Researcher: How does an antibody grip a surface where small, greasy side chains lie among charges and exposed backbone? The target is an HTH cro/C1-type domain-containing protein from Alphaproteobacteria, and the binder is an Fv, numbered sequentially along each chain.

Target: MLPVQCRMARVALNLGVRDLAVAAKVSTQTISRFERGDELKPSTIAAIRTALESAGVELIPENGGGPGVRLKKP

Starting design: VH: EVQLQQSGPELVKPGASVKMSCKASGYTFTDYEMHWVKQKPGQGLEWIGYIDPESGNTKYNEKFKGKATLTSDKSSSTAYMELSSLTSEDSAVYYCARLQQPDYWGQGTLVTVSA VL: DIVMTQSPATLSVTPGDRVSLSCRASQSLELRLHWYRQKSHESPRLLIKYALFLESGIPSRFSGSGSGSDFTLSINSVEPEDVGVYYCQNRFSYPLTFGSGTKLEIK

Backbone model:
């Protein structure tokens, strides 16, 4: 998961940085640092990704296009 | 300001049909699904289905297939629900709602089916 | 269809009480559960989205917890205006089923 995908997903869910931090059980600074491009532990990135996916986000890898996100239906 | 304005109350006889409206304003109507929810007096909420105004595609709760028909008119930003073959079980308040964030609900349309 | 079970059916409280409302799903929803309050003669109002997050304009005395199949809405100090019926809604799969509701009343 890339920093830009985290920001895209969070905006798609209409969540603030604090909301995502609560769901991922990390500090708000951790989310802000990740979105700025700072390196995080793989386990921390996975926790953030799991929180976003559990709320209904699908992360789209680069596979002919750029990286993206999609909201799951319903 | 987003608003969903629903049509007024209906008093109808068993076996008839009724068509109610939900006029959307304050947002791009075709960007969002319009959902419909039933509430019988003193009872809980039941999801009926949705329409996608861009495509005209619908999805129904199986309980309401053959009972409810969802349509929309892009030019007037209005969603419609028609209920057919009315019985006393159809007496309820019916809400339209935009359930995609943020949520907005209409004020409800009361349908009373009385012999 | 996903069955949503709410308990208790009715909860009578005194202003200032801390309360918790339960919602259970017949299968995992992950976080895709929303909470609504409906006051008498009004439309439902979204309180909590994705199990955990307050909708804009909702007082901070409301909170949501849980994931998967067990969810809780808490009010840390009940106020008289909190009277109404609280519904949880499945947002994981169609049909978007609601719970039967918990009626919150003031003694």
């Amino acid at each position: 998961m890339l920093p830009v995908q985290c920001r895209m997903a969070r905006v798609a869910l209409n969540l603030g940085v604090r909301d995502l931090a609560v769901a991922a059980k990390v500090s708000t600074q951790t989310i802000s640092r990740f979105e700025r491009g700072d390196e995080l532990k793989p386990s921390t990135i996975a926790a953030i990704r799991t929180a976003l996916e559990s709320a209904g986000v699908e992360l789209i890898p680069e596979n002919g296009g750029g990286p993206g996100v999609r909201l799951k239906k319903p | 300001e987003v608003q969903l304005q629903q049509s007024g109350p209906e008093l109808v006889k068993p076996g008839a049909s009724v068509k109610m409206s939900c006029k959307a304003s304050g947002y791009t109507f075709t960007d969002y699904e319009m959902h419909w929810v039933k509430q019988k007096p003193g009872q809980g909420l039941e999801w009926i289905g949705y329409i996608d105004p861009e495509s005209g595609n619908t999805k129904y709760n199986e309980k309401f297939k053959g009972k409810a028909t969802l349509t929309s008119d892009k030019s007037s930003s209005t969603a419609y629900m028609e209920l057919s073959s009315l019985t006393s079980e159809d007496s309820a308040v019916y809400y339209c709602a935009r359930l995609q964030q943020p949520d907005y609900w209409g004020q409800g349309t009361l349908v009373t089916v009385s012999a | 269809d996903i069955v949503m079970t709410q308990s208790p059916a009715t909860l009578s409280v005194t202003p200032g009480d801390r309360v918790s409302l339960s919602c259970r799903a017949s299968q995992s929803l992950e976080l895709r559960l929303h909470w609504y309050r409906q006051k008498s003669h009004e439309s439902p109002r979204l309180l909590i989205k994705y199990a955990l997050f307050l909708e804009s304009g909702i007082p901070s005395r409301f909170s949501g917890s849980g994931s998967g199949s067990d969810f809780t809405l808490s009010i840390n100090s009940v106020e008289p205006e909190d009277v109404g019926v609280y519904y949880c809604q499945n947002r994981f799969s169609y049909p978007l089923t609601f719970g039967s509701g918990t009626k919150l009343e003031i003694k």

Modeller: All structures and binding effects here are computed predictions, with no laboratory measurement behind them. The light chain covers the target's helical L13, D19, A23, S54 and A55, along with loop residues N14 and L15. Both chains meet the target's tail, where heavy-chain E33 forms a salt bridge with K73, and light-chain Y94 and L96 rest against P74.

Researcher: What does light-chain K49R/S93D do in the first trial?

Modeller: Predicted affinity is about level. Framework K49 hydrogen-bonds to the backbone of target N14, and arginine also reaches that of L13. Position 93 only grazes target P74, before and after. Light-chain R32 gains a bond to the target's K73 backbone, yet the added bonds bring no clear benefit, and the start remains the running best.

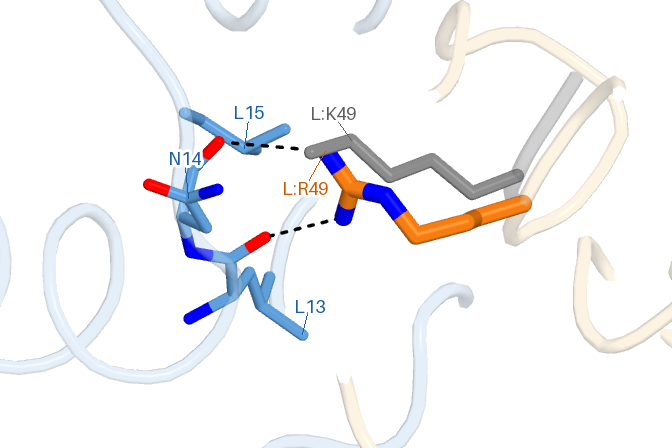
Light-chain K49R beside target L13, N14 and L15, with the old side chain gray, the new one orange and target residues blue. These views use one predicted model apiece and draw its polar contacts as dashes; a bond that most other predictions lack is treated as absent in the text.

Researcher: And light-chain F53M/R91F?

Modeller: It is predicted to bind far more weakly. F53 in CDR-L2 lies against target L15, D19 and A23, while R91 in CDR-L3 brushes P74. The variant has no reliable placement on the target. Either the flexible methionine or the lost charge could be responsible.

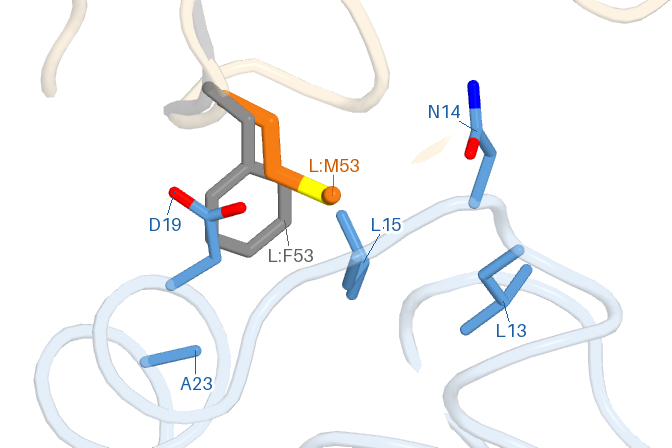
Light-chain F53M, overlaid on the earlier pose, near target L15, D19 and A23.

Researcher: What about heavy-chain E33W/light-chain F92V?

Modeller: Predicted affinity falls steeply, and the docking becomes uncertain. Tryptophan cannot replace the salt bridge from E33 in CDR-H1 to target K73, which is a plausible cause. F92 only skims target K73 and P74, but its share cannot be separated.

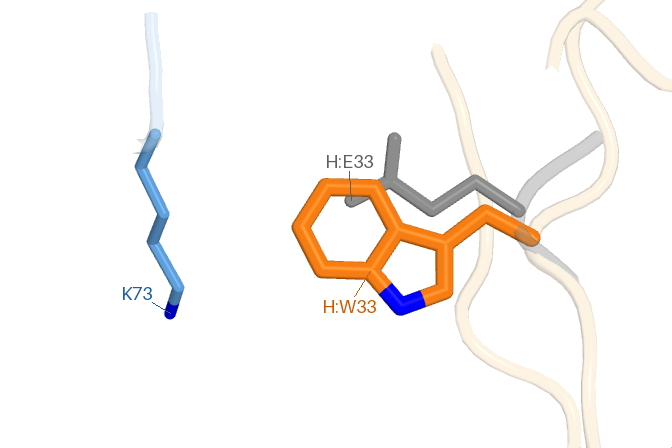
Heavy-chain E33W next to target K73.

Researcher: How does light-chain K49H/L52H fare?

Modeller: It is far inferior by the score, with no dependable pose. Histidine is shorter than lysine and mostly neutral, so it may miss the target's N14 backbone. At 52, it puts a polar ring where leucine touches the methyl group of target A23. Either could matter.

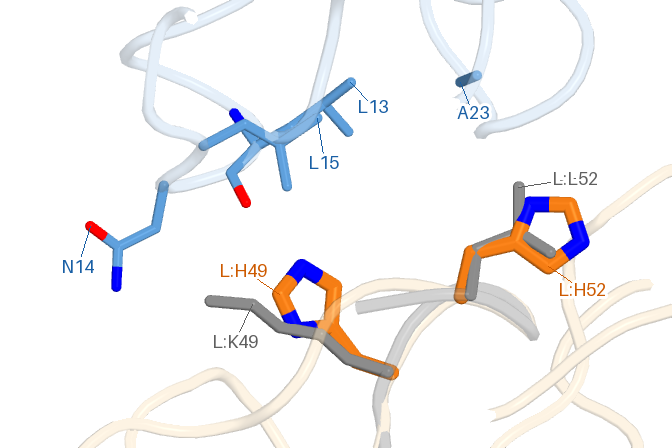
Light-chain K49H/L52H, overlaid on the earlier pose, with target L13, N14, L15 and A23.

Researcher: And heavy-chain Y50S/light-chain F53H?

Modeller: The pair is predicted to weaken binding greatly and leaves the pose unresolved. Heavy-chain Y50 in CDR-H2 only brushes target K73, though removing its ring could disturb its neighbours. Histidine at light-chain 53 may be too polar for target L15 and A23.

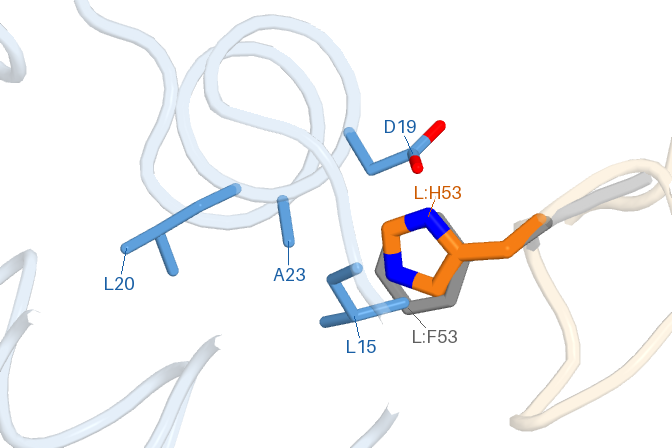
Light-chain F53H, overlaid on the earlier pose, near target L15, D19, L20 and A23.

Researcher: What happens with light-chain L31T/Y50I?

Modeller: Predicted affinity drops sharply, and no convincing complex emerges. L31 in CDR-L1 presses against target S54 and shares a backbone-to-backbone hydrogen bond with it. Y50 in CDR-L2 covers target L13 and A55. Both replacements are smaller and branch close to the backbone, so they may fit this patch poorly.

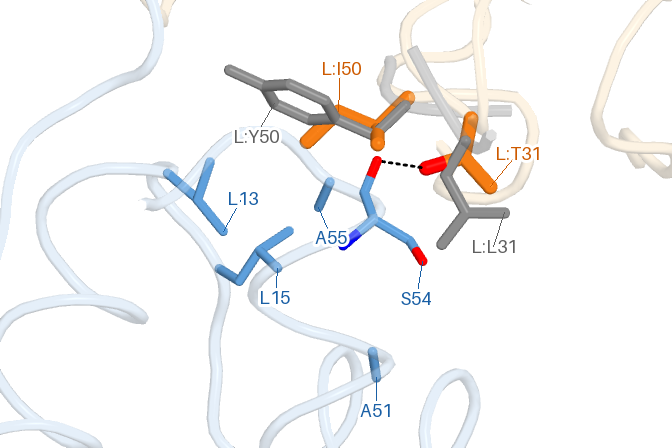
Light-chain L31T/Y50I facing target L13, L15, A51, S54 and A55.

Researcher: And heavy-chain E33D/light-chain Y94W?

Modeller: The score hardly moves. The shorter aspartate keeps the salt bridge to target K73, while tryptophan in CDR-L3 keeps P74 and extends onto K73. Acid and aromatic character seem to matter more than exact size here, although opposing effects could cancel. Neither swap is kept.

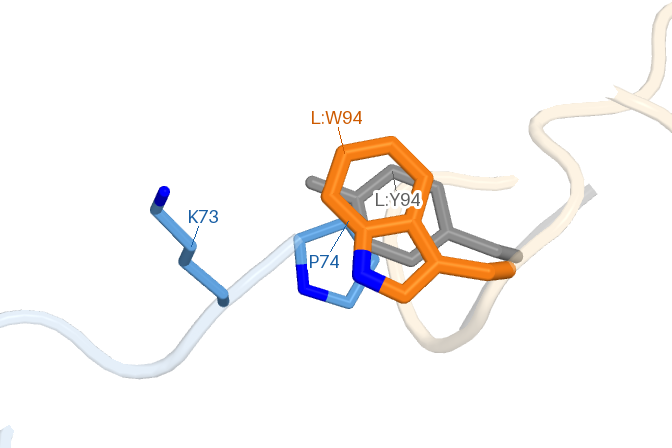
Light-chain Y94W against target K73 and P74.

Researcher: What does light-chain L52N do alone?

Modeller: It is predicted to bind much more weakly, without a trustworthy pose. Leucine offers target A23 a nonpolar surface, whereas asparagine brings an amide that needs hydrogen-bond partners. The loss is large for so modest a contact, so the shape of CDR-L2 may also be affected.

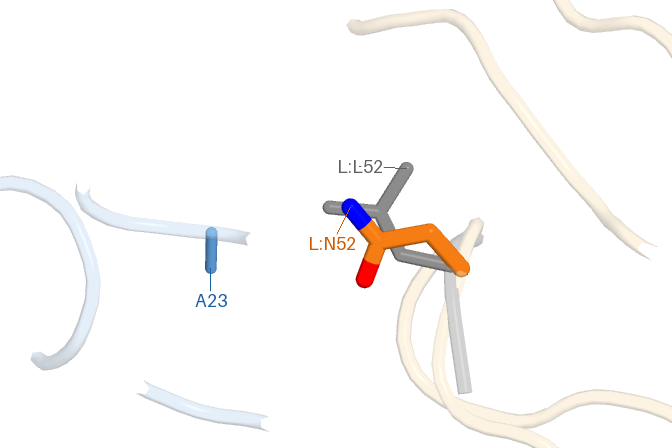
Light-chain L52N, overlaid on the earlier pose, beside target A23.

Researcher: How about light-chain F53Y/F92I?

Modeller: It is far inferior by the score, and its placement is unreliable. Tyrosine adds a hydroxyl to the ring that meets target L15, D19 and A23, perhaps crowding them. F92 has little target contact but might support its own loop, so the cause stays open. The start is still the running best.

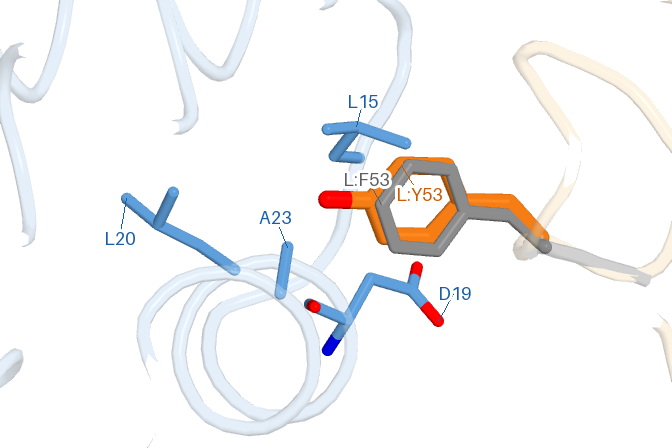
Light-chain F53Y, overlaid on the earlier pose, near target L15, D19, L20 and A23.

Researcher: And heavy-chain Q100R/light-chain F53I?

Modeller: Predicted affinity rises, and this becomes the running best. Q100 in CDR-H3 has no consistent target contact, while arginine just reaches L71. Isoleucine keeps target L15 and D19 but trades A23 for V22, so a compact, branched hydrocarbon may suit this helix face. Light-chain R32 also settles against target S54, while heavy-chain Q101 loses its bond to the target's L13 backbone. The credit belongs to the pair.

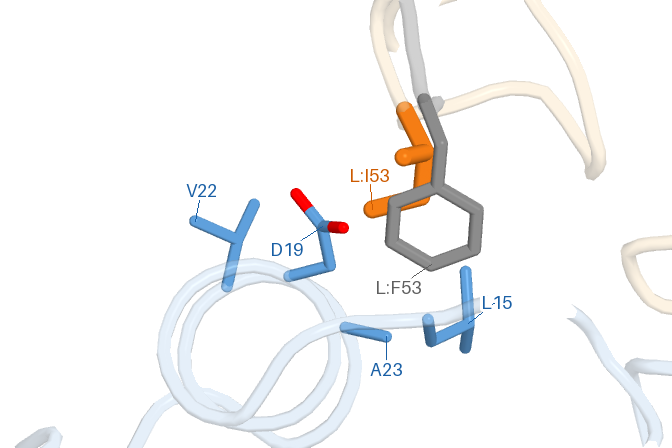
Light-chain F53I with target L15, D19, V22 and A23.

Researcher: What does light-chain E30K do on that background?

Modeller: Predicted binding is essentially unchanged. Both side chains lie against target S54 from CDR-L1, while light-chain R32 loses that contact. The sign of the charge appears unimportant here, and the swap is not adopted.

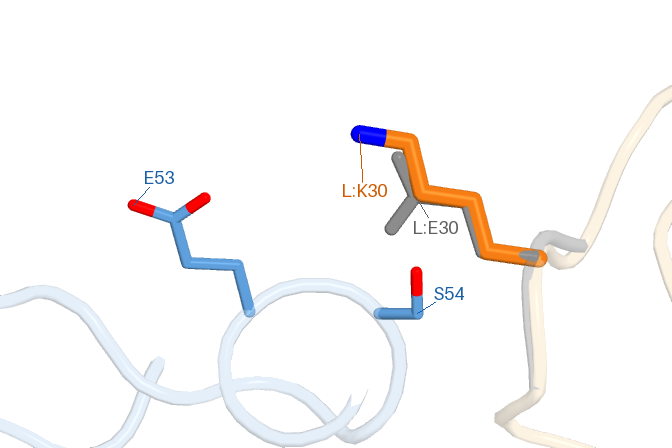
Light-chain E30K near target E53 and S54.

Researcher: And light-chain E30G/I53F?

Modeller: This is predicted to bind more weakly. Glycine retains only a glancing touch on target S54, and phenylalanine returns from V22 to A23. Light-chain K49 also loses its bond to the target's N14 backbone. That fits a preference for isoleucine at 53, but the missing side chain at 30 could explain it too.

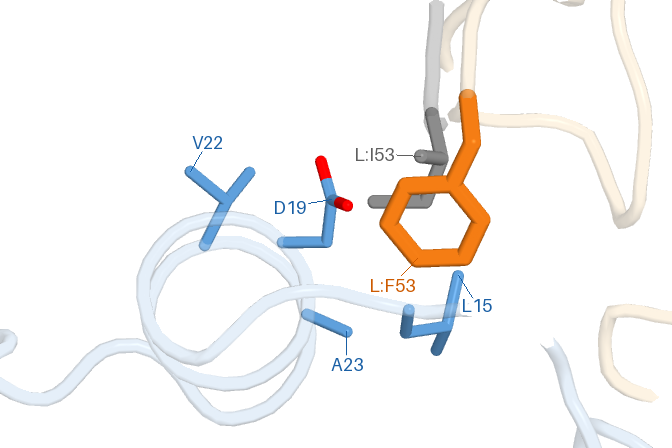
Light-chain I53F with target L15, D19, V22 and A23.

Researcher: What about light-chain L29Y/Y50W?

Modeller: Predicted affinity falls a long way, with no credible pose. In the running best, Y50 nestles against target L13, L15 and A55, where tryptophan may be too bulky. L29 makes no regular target contact, but enlarging it could distort CDR-L1.

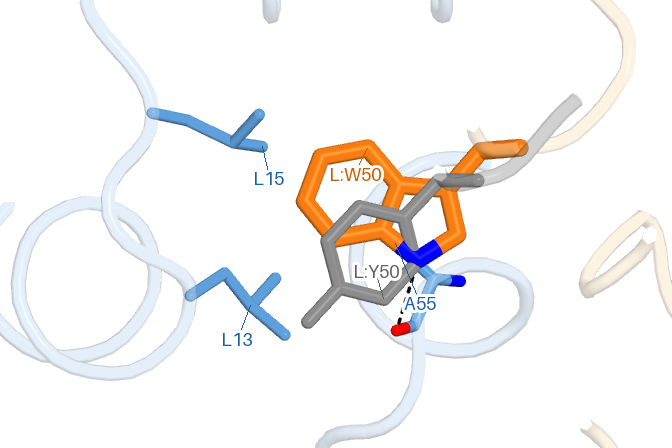
Light-chain Y50W facing target L13, L15 and A55.

Researcher: And heavy-chain Q101L/light-chain E30K?

Modeller: The pair is predicted to strengthen binding, and both swaps enter the running best. Q101 in CDR-H3 has no stable contact at this stage, whereas leucine rests against target N14. Light-chain K49 gains a further hydrogen bond to N14, and light-chain Y50 gains one to the target's L13 backbone. Position 30 stays on target S54, which light-chain R32 leaves. Since E30K alone makes little difference, leucine is the likelier cause, perhaps by sheltering those bonds from water.

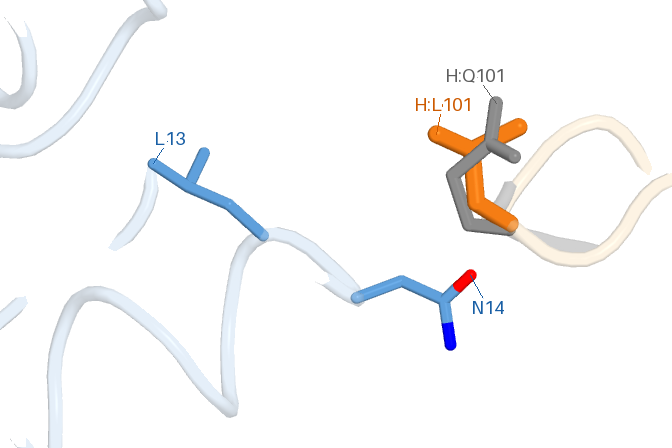
Heavy-chain Q101L beside target L13 and N14.

Researcher: What does light-chain L96I do?

Modeller: It is predicted to bind more tightly and is carried forward. Both isomers touch target P74 from CDR-L3, but light-chain R32 now hydrogen-bonds to the target's K73 backbone. The shifted branch may seat the tail better. That bond also appears with K49R/S93D without benefit, so the contacts do not fully explain the gain.

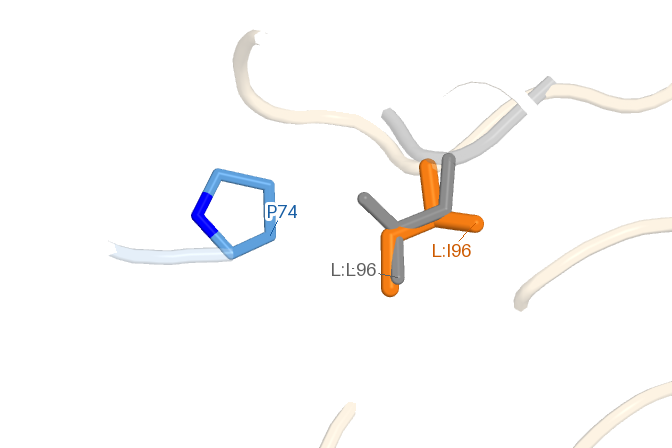
Light-chain L96I against target P74.

Researcher: And light-chain L31K/Y50W?

Modeller: It is far inferior by the score, and the docking is doubtful. Lysine puts a charge where leucine meets target S54. Tryptophan removes the hydroxyl of a tyrosine that now bonds to the target's L13 backbone and covers L13, L15 and A55. Both variants containing Y50W fare badly, which casts suspicion on it without isolating it.

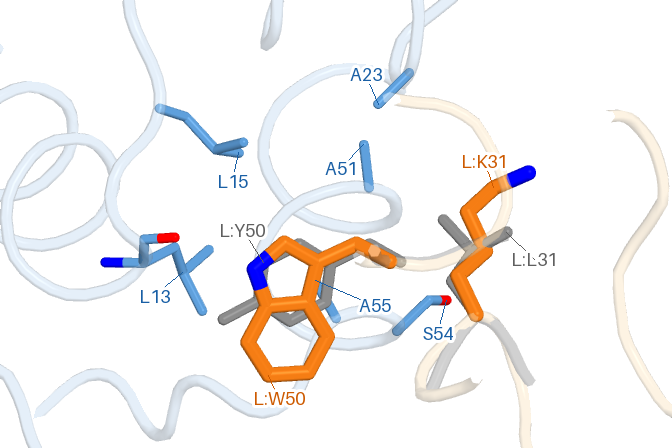
Light-chain L31K/Y50W, overlaid on the earlier pose, with target L13, L15, A23, A51, S54 and A55.

Researcher: How does light-chain I53P fare?

Modeller: Predicted affinity falls. Proline keeps target L15 and D19 but misses V22. Light-chain L52 regains target A23, while light-chain K49 loses its newer bond to N14. Proline's short reach and constrained backbone probably shift the loop, so isoleucine stays.

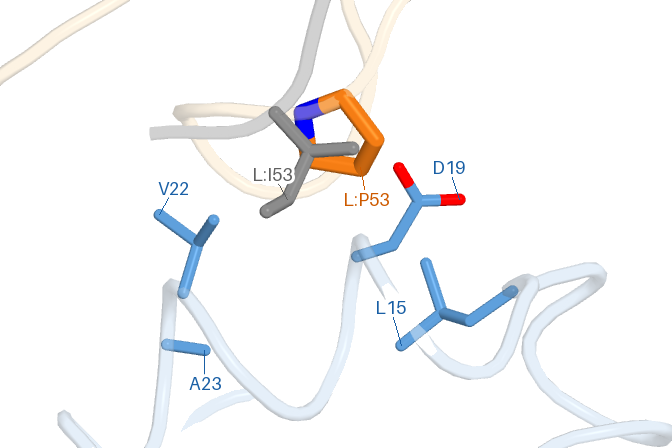
Light-chain I53P near target L15, D19, V22 and A23.

Researcher: Which design comes out best overall?

Modeller: The one with heavy-chain Q100R/Q101L and light-chain E30K/F53I/L96I. It is predicted to bind far more tightly than the start, with a confidently modelled interface.

Final design: VH: EVQLQQSGPELVKPGASVKMSCKASGYTFTDYEMHWVKQKPGQGLEWIGYIDPESGNTKYNEKFKGKATLTSDKSSSTAYMELSSLTSEDSAVYYCARLRLPDYWGQGTLVTVSA VL: DIVMTQSPATLSVTPGDRVSLSCRASQSLKLRLHWYRQKSHESPRLLIKYALILESGIPSRFSGSGSGSDFTLSINSVEPEDVGVYYCQNRFSYPITFGSGTKLEIK

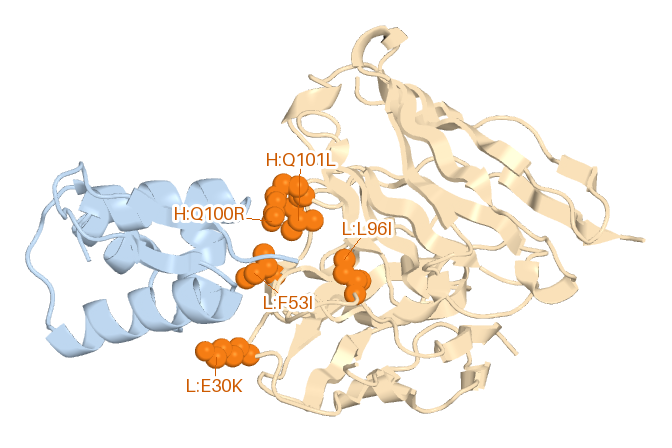
The whole final complex, with the target pale blue, the binder pale orange and side chains that differ from the start as orange spheres.

Researcher: So what does this target want from a binder?

Modeller: On the helical face, the predictions favor close-fitting, largely nonpolar light-chain residues: isoleucine at 53 for target L15, D19 and V22, tyrosine at 50 for L13, L15 and A55, and leucine at 31 for S54. Around target N14, they favor a long hydrogen-bond donor at light-chain 49, with leucine at heavy-chain 101 alongside.

At the tail, they favor an acid at heavy-chain 33 for target K73, and an aromatic at light-chain 94 with isoleucine at 96 for P74. In the final model, heavy-chain Y50 also bonds to K73, heavy-chain R100 lies against L71, and light-chain R32 and R91 bond to the tail's backbone. Light-chain 30 accepts either charge.

The clearest swaps to avoid are asparagine at light-chain 52 and proline at 53. The predictions also disfavor polar rings at light-chain 53, replacing light-chain Y50 and removing the acid at heavy-chain 33, though those warnings rest on paired swaps.